Side-chain choices for a nanobody against a DUF317 protein

How does a binder cover an oily patch while also accommodating the charged residues around it? That is the problem posed by this site on a DUF317 domain-containing protein from Micromonosporaceae, where methionine, tryptophan and leucines share a surface with aspartates and arginines.

The target sequence is: MATDLGDPAATWRDSNHRWRIEAYRSPDLRFAVYATNGTTESAPLWLLGMPALARWLAYQQIDVDSLEID

The starting nanobody (VHH) is: QVQLQESGGGLVQPGGSLRLSCAASGFTFSKSIMSWVRQAPGEGREWVSFILGSSSIPYYADSVKGRFTIARDNVKNTLYLLMDSLKSDDTAVYYCAKVSVSRYSGSEIYWGQGTQVTVSS

Structure prediction before any mutation:
């Protein structure tokens, strides 16, 4: 089901190169987040909807102004 | 107390343009995730566009990319949606939404009252 979302509609990295975030078009909007060290990436953590993304950003203490286009 | 007030909706012909505004107060506007979400009659809500921060490139739904532009004015605490090349499928109530980023109470979405956009020939 998640793999049928097609290409991401938008993608970002944090300025410290620890996280990459993809947004996918779906009825409730879905996000995949990847831990990264600049060369390798984790499996995705899927977040359903904007509230889940906001909670995850807060938990990781990510300032949304630090997110850059990938 | 978060307040969001949309304006700028109306009736427009296909191919026309509108600018929606959302006046915001009661929170730090520049540090918030701000969004436009629309709902057509009998359909679920669609996230049209959002800005994650003041300097990031916005997200656009594929259905509006290239035709709509989201903008934020951190001096006036106002979010805009510039809509060009409007089509009948764009007919909906458009909501301004603020998404809270908080470790303590979880996340919440605050909604404005909505503004009706009708595209009809």
């Amino acid at each position: 089901m998640a793999t049928d979302l097609g290409d991401p509609a938008a993608t970002w990295r944090d300025s410290n190169h620890r996280w990459r975030i993809e947004a996918y078009r779906s009825p409730d909007l879905r996000f995949a987040v990847y831990a990264t060290n600049g060369t390798t990436e984790s499996a995705p953590l899927w977040l359903l909807g904007m509230p889940a993304l906001a909670r995850w950003l807060a938990y990781q203490q990510i300032d949304v102004d630090s997110l850059e286009i990938d | 107390q978060v307040q969001l007030q949309e304006s700028g909706g109306g009736l427009v012909q296909p191919g026309g343009s509108l600018r929606l505004s959302c006046a915001a107060s009661g929170f730090t506007f520049s540090k918030s995730i701000m969004s436009w979400v629309r709902q057509a009659p009998g359909e679920g809500r669609e996230w049209v566009s959002f800005i994650l921060g003041s300097s990031s490139i916005p997200y656009y739904a594929d259905s509006v990319k290239g035709r709509f532009t989201i903008a934020r004015d951190n001096v006036k605490n106002t979010l805009y949606l510039l809509m060009d090349s409007l089509k009948s499928d764009d007919t909906a109530v458009y909501y301004c939404a603020k998404v809270s980023v908080s470790r303590y109470s979880g996340s919440e979405i605050y909604w404005g009252q909505g503004t009706q956009v009708t595209v009809s020939s």

Residues are numbered sequentially along each chain, not by an antibody scheme. All structures and binding changes here are computed predictions, not laboratory measurements. Every edit is to the binder, and each mutant is built from and compared with the best design so far. Edits carry forward only when the mutant improves on it.

Is the V99Y mutant better, worse or a tie? Worse, by prediction. V99 in CDR3 rests against the target's M50, and with tyrosine there the complex has no reliable modelled arrangement. The large ring probably needs more room than this contact allows.

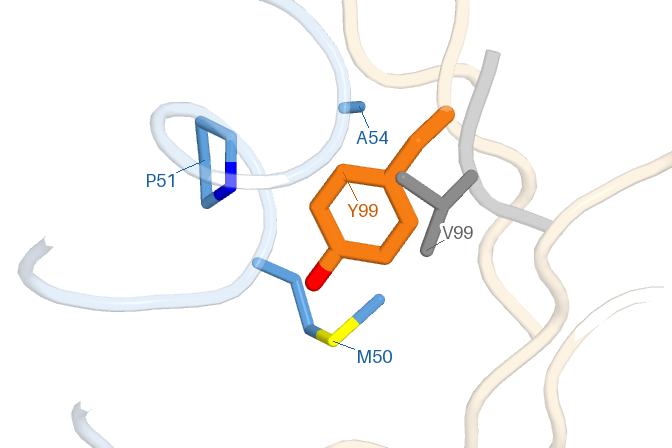
V99Y beside target M50, P51 and A54, with the old side chain gray, the new one orange and target residues blue. Throughout, dashed lines are the polar contacts of just the one model drawn; the text goes by what most predictions agree on, which may be fewer bonds.

How does Y59M affect recognition of the target? Predicted recognition suffers. Y59 in CDR2 lies across the target's A9, A10, W12, A23, R25 and L29, whereas the methionine mutant cannot be placed with confidence. A flexible chain may be a poor substitute for a broad, flat ring.

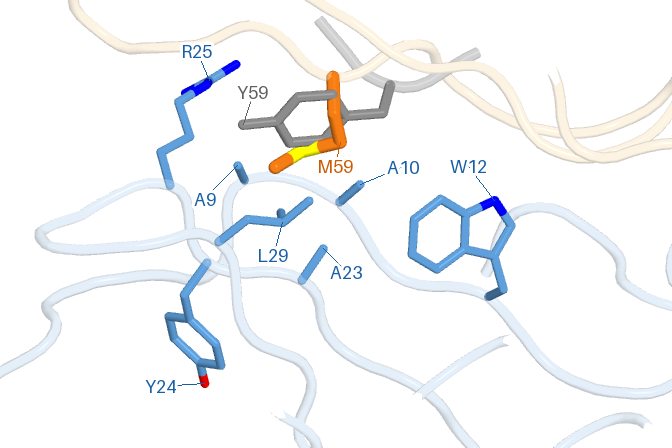
Y59M with target residues including A9, W12, R25 and L29.

Does S30L compromise recognition? No, modelled recognition improves, and the edit is kept. Serine and leucine at this CDR1 position both only graze the target's D65, so the local contacts do not explain the gain. Elsewhere, binder V101 now meets target V64, which may reflect a small shift in seating.

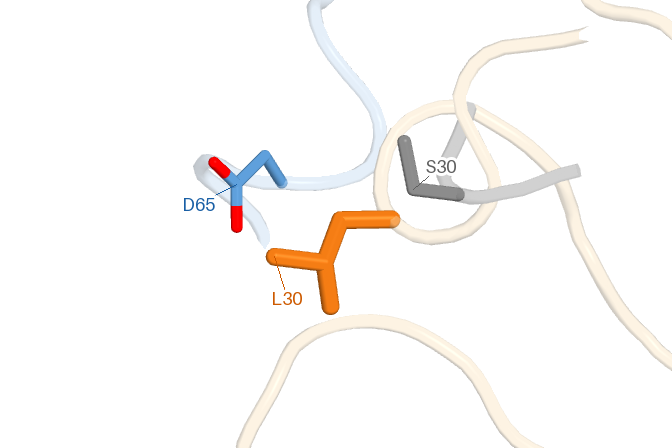
S30L beside target D65.

Is V99I enhancing, neutral or detrimental for affinity? Detrimental, as computed. Valine's contact with target M50 gives way to an uncertain binding geometry. Isoleucine is also nonpolar and only one carbon larger, so together with tyrosine it suggests a tight space.

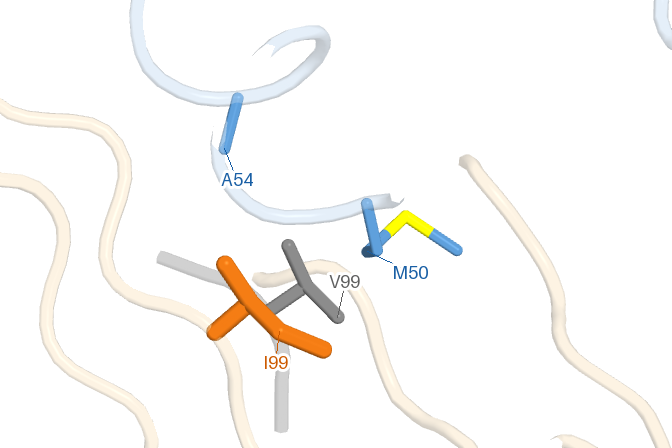
V99I beside target M50 and A54.

Do L52I and S56G together make a weaker binder? No, predicted binding is about the same, and the pair is not kept. In CDR2, I52 touches the target's W12 and L67 just as leucine does, while G56 gives up serine's faint contact with target W12 and I69. Binder K31 gains a backbone hydrogen bond to target D65, with no evident net benefit.

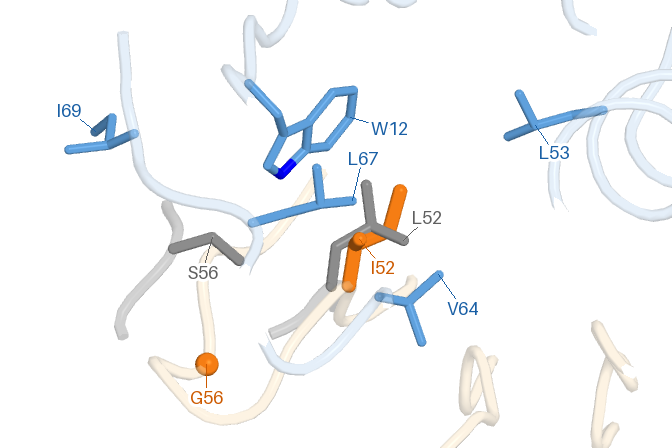
L52I and S56G with target residues including W12, L67 and I69.

Does the L30R mutant come out better, worse or tied? Worse in the prediction. Arginine, like leucine, only brushes target D65 and forms no salt bridge with it. Binder V99 picks up target A54, but binder V101 loses target L57 and V64, and that lost nonpolar packing may account for the decline.

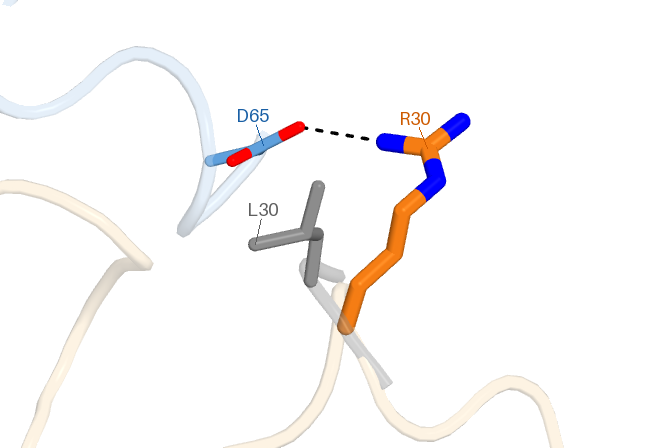
L30R beside target D65.

What does I33R do to recognition? It is predicted to suffer greatly. I33 in CDR1 sits against the target's M50 and V64, and the arginine mutant finds no dependable fit. Burying a long, charged side chain among these oily residues is likely to be costly.

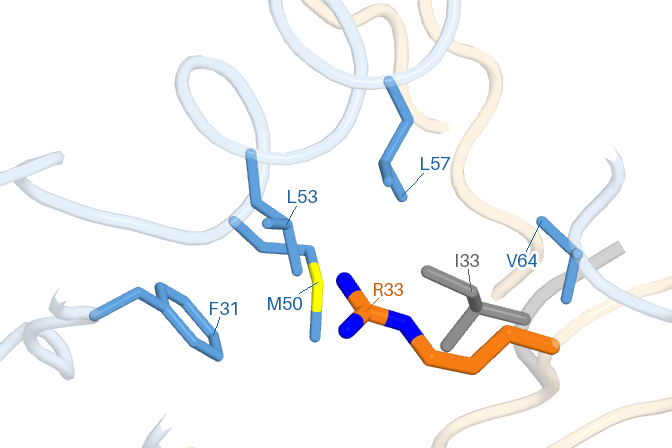
I33R laid onto the earlier design's pose, near target residues including M50, L53 and V64.

Does I33Y compromise recognition? Yes, modelled recognition is severely compromised. Isoleucine's packing against target M50 and V64 again gives way to an unsettled complex. Tyrosine is uncharged, so excess bulk or a buried polar group could explain both this mutant and the arginine one.

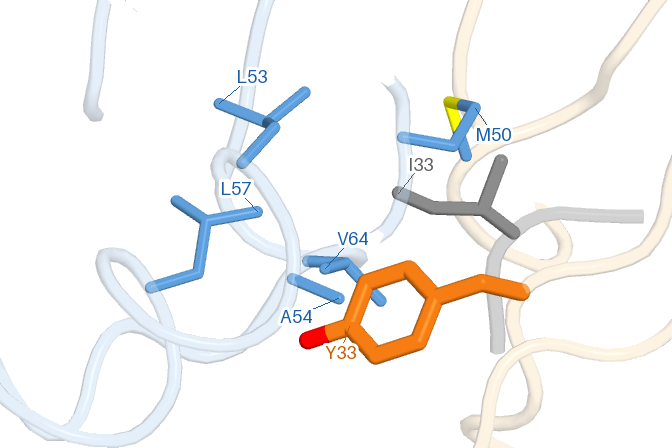
I33Y with target residues including M50, L57 and V64.

How should the effect of F50Y on affinity be classified? As strongly detrimental, by prediction. F50 in CDR2 nestles among the target's W12, L29, F31 and M50, but the mutant has no trustworthy placement. Tyrosine adds only a hydroxyl, which probably finds neither room nor a hydrogen-bond partner in this hydrophobic cluster.

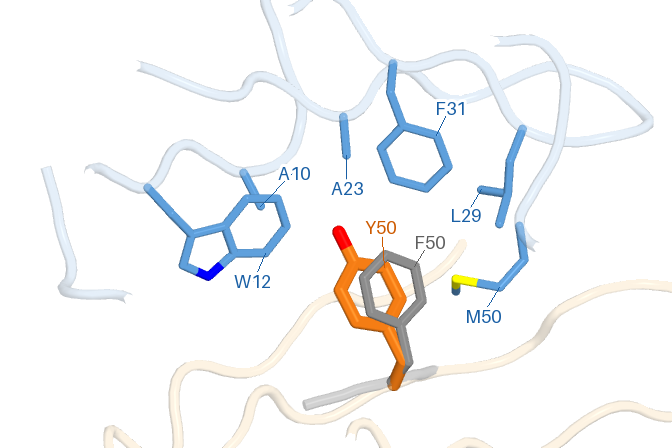
F50Y laid onto the earlier design's pose, near target residues including W12, L29, F31 and M50.

Does K31D make a weaker binder? Yes, it is expected to be weaker. K31 in CDR1 forms a salt bridge with target D63, and no clear binding mode emerges with aspartate. Reversing the charge plausibly turns attraction into repulsion beside the target's D63 and D65.

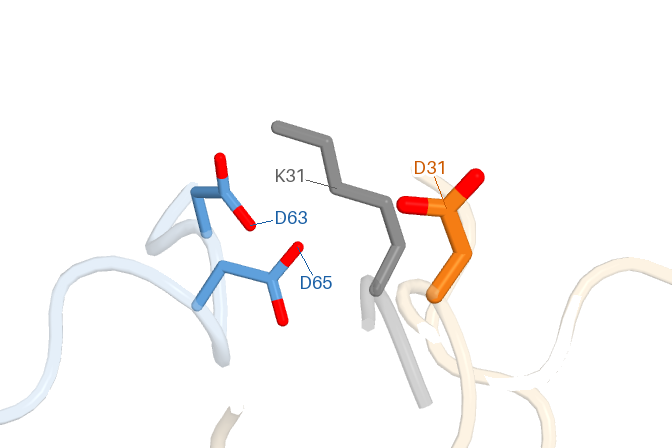
K31D beside target D63 and D65.

Is L52R better, worse or a tie? Far worse, as modelled. Leucine covers the target's W12 and L67, while the arginine mutant cannot be docked convincingly. Since isoleucine preserves those contacts, the position seems to need a compact, nonpolar side chain.

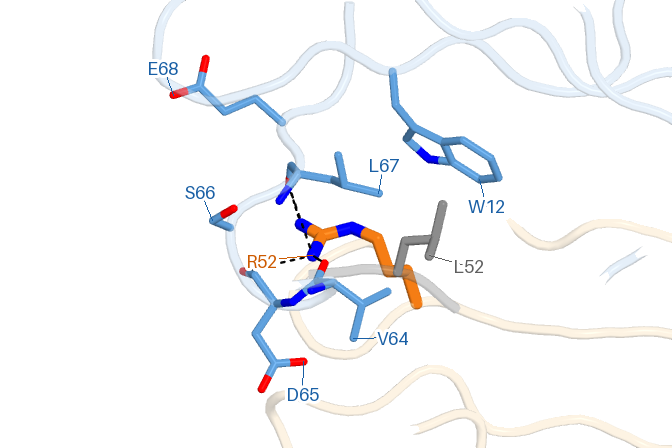
L52R with target residues including W12, D65 and L67.

How do L52I and S54R together affect recognition? Predicted recognition improves, and both edits carry forward. I52 retains target W12 and L67. Where S54 in CDR2 scarcely reaches target D65, R54 lies against it, with a salt bridge and a hydrogen bond between their backbones. The binder's framework W47 also gains a backbone hydrogen bond with target P27 and contact with D28. The new charge pair is a plausible cause, though neither edit is tested alone.

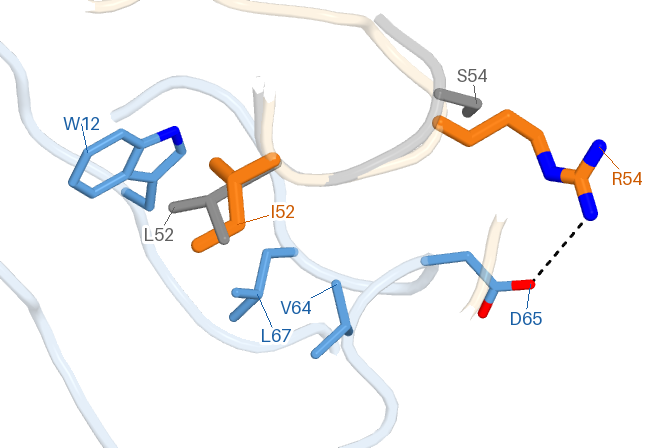
L52I and S54R beside target W12, V64, D65 and L67.

Do I57F and Y59D compromise recognition? Yes, computed recognition falls sharply. In CDR2, I57 touches target I69 and Y59 covers target A9, R25 and L29, but the mutant's contacts cannot be assigned reliably. Losing the tyrosine ring would fit the Y59M result, although the bulkier phenylalanine may also contribute.

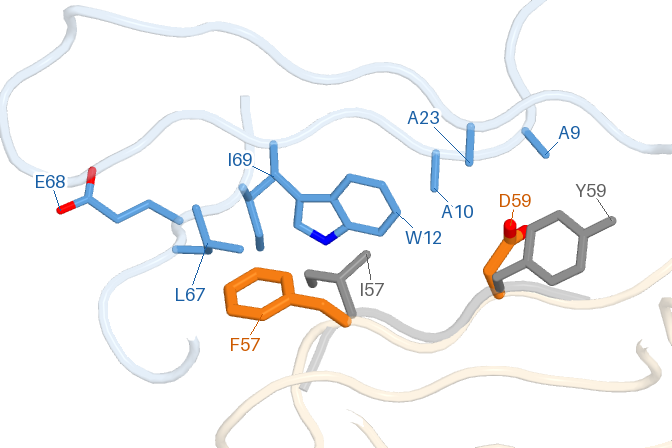
I57F and Y59D laid onto the earlier design's pose, near target residues including A9, W12 and I69.

Are F50L and E108H enhancing, neutral or detrimental for affinity? Strongly detrimental, in the prediction. The pair removes both the ring that meets target W12, L29, F31 and M50 and the CDR3 carboxylate that pairs with target R55, leaving no well-defined complex. Either loss could matter, and this mutant cannot separate them.

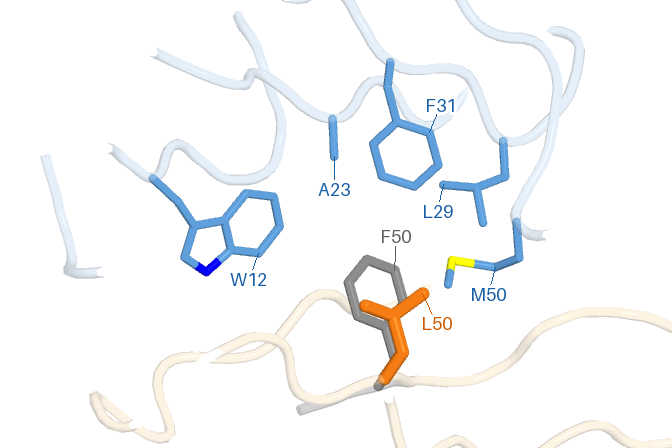
F50L with target residues including W12, L29, F31 and M50.

Do I33V and R103K make a weaker binder? Yes, predicted binding is weaker. I33 touches target M50, whereas the shorter valine touches V64 instead. In CDR3, R103 rests on target A58, while lysine only skims A58 and Q61. Binder V99 and I109 gain contacts, but W47 loses target P27 and D28, and V101 loses target A58. These conservative edits seem to loosen the fit, though their shares are unknown.

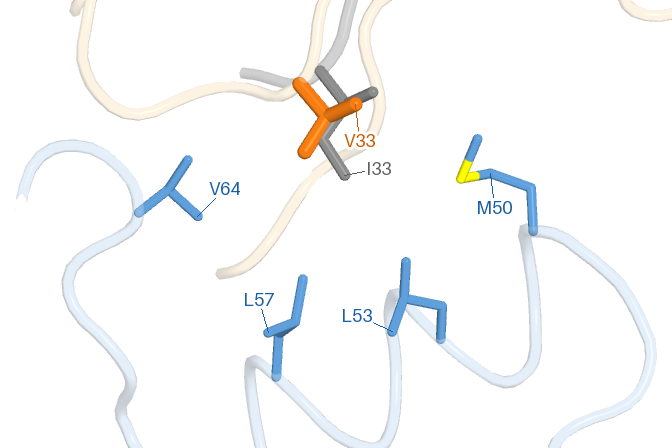
I33V beside target M50, L53, L57 and V64.

Does K31I rank better, worse or level? Worse, as computed. Lysine forms salt bridges with target D63 and D65, while isoleucine merely leans on D65. Binder R54 also trades its salt bridge with D65 for a hydrogen bond to that residue's backbone, and W47 loses target P27 and D28. Taken with K31D, this suggests that the positive charge itself matters.

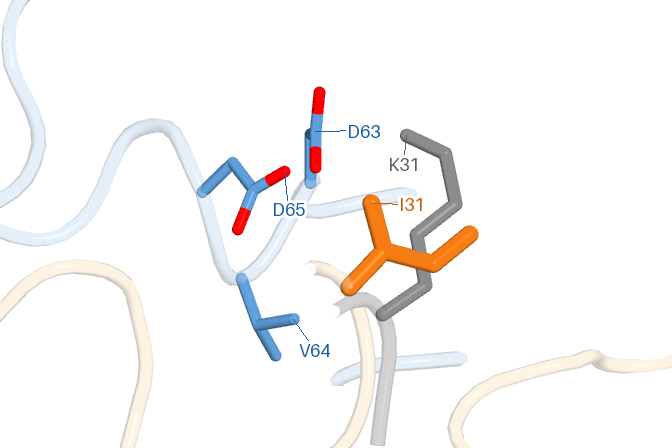
K31I beside target D63, V64 and D65.

What effect does P58K have on recognition? Modelled recognition improves greatly, and the edit is kept. This CDR2 proline has no lasting contact with the target, and lysine only just reaches target A9 and A10. Nearby, binder S55 gains a hydrogen bond to the backbone of target L67, and binder I57 settles against L67. Binder L30 closes on target D65, while binder D62 loses its salt bridge with target R25. Replacing the rigid proline may let the loop sit better, which could matter more than lysine's charge.

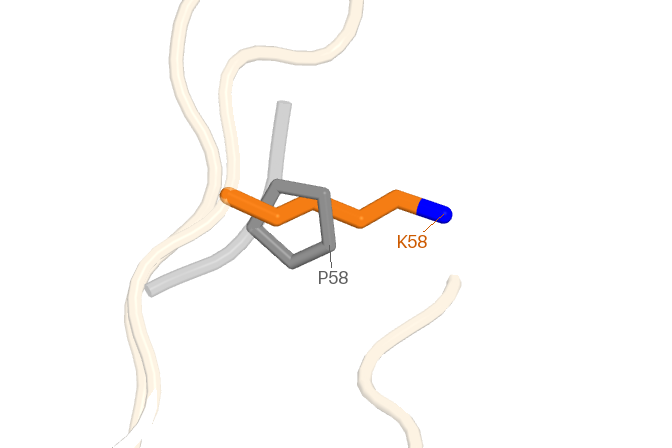
P58K, with no target residue close enough to be drawn.

Does Y59K compromise recognition? Yes, it is predicted to be badly compromised. Tyrosine spans target A9, A23, R25 and L29, and the lysine mutant has no credible bound arrangement. As with methionine and aspartate, the missing ring is a likely cause, and a positive charge near target R25 may add to the cost.

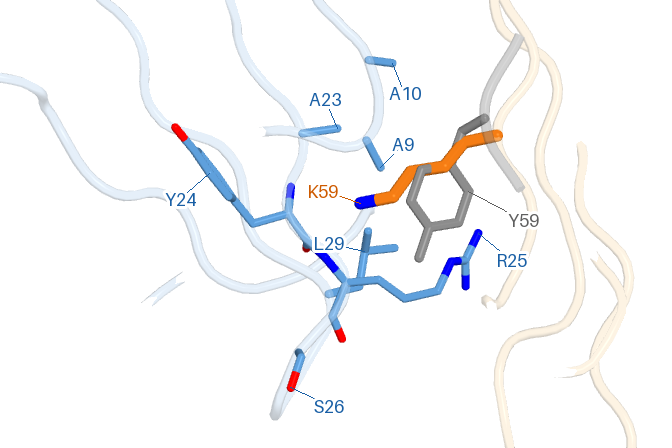
Y59K with target residues including A9, A23, R25 and L29.

Which design is best overall? The one carrying S30L, L52I, S54R and P58K, which is predicted to bind far better than the start and has a confidently modelled interface.

Its sequence is: QVQLQESGGGLVQPGGSLRLSCAASGFTFLKSIMSWVRQAPGEGREWVSFIIGRSSIKYYADSVKGRFTIARDNVKNTLYLLMDSLKSDDTAVYYCAKVSVSRYSGSEIYWGQGTQVTVSS

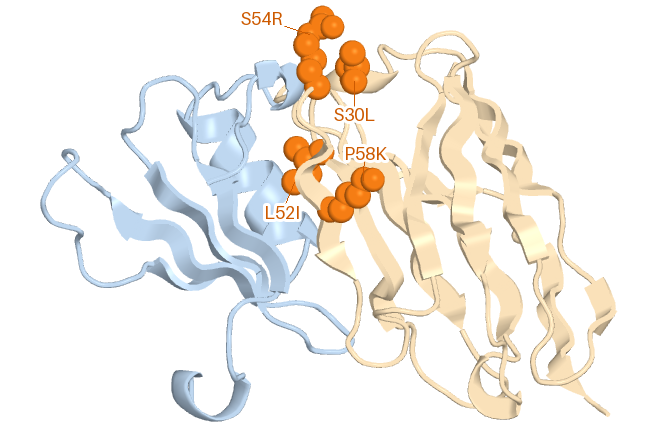
The whole final complex, with the target pale blue, the binder pale orange and side chains that differ from the start as orange spheres.

What does this target want from a binder? The predictions favor a closely fitted hydrophobic core. Binder F50 supplies a nonpolar ring for target W12, L29, F31 and M50, with W47 alongside, and Y59 lays another ring across target A9, A23, R25 and L29. Compact aliphatic side chains suit the rest: I33 and V99 against target M50, and isoleucine or leucine at 52 against target W12 and L67.

Around that core, they favor complementary charges, with binder K31 and R54 facing target D63 and D65 and, less certainly, E108 facing target R55. They also prefer leucine at binder position 30 and lysine over proline at 58, perhaps for indirect reasons. They argue against extra bulk at 33 or 99, a hydroxyl at 50, arginine at 33 or 52, and giving up either the ring at 59 or the positive charge at 31.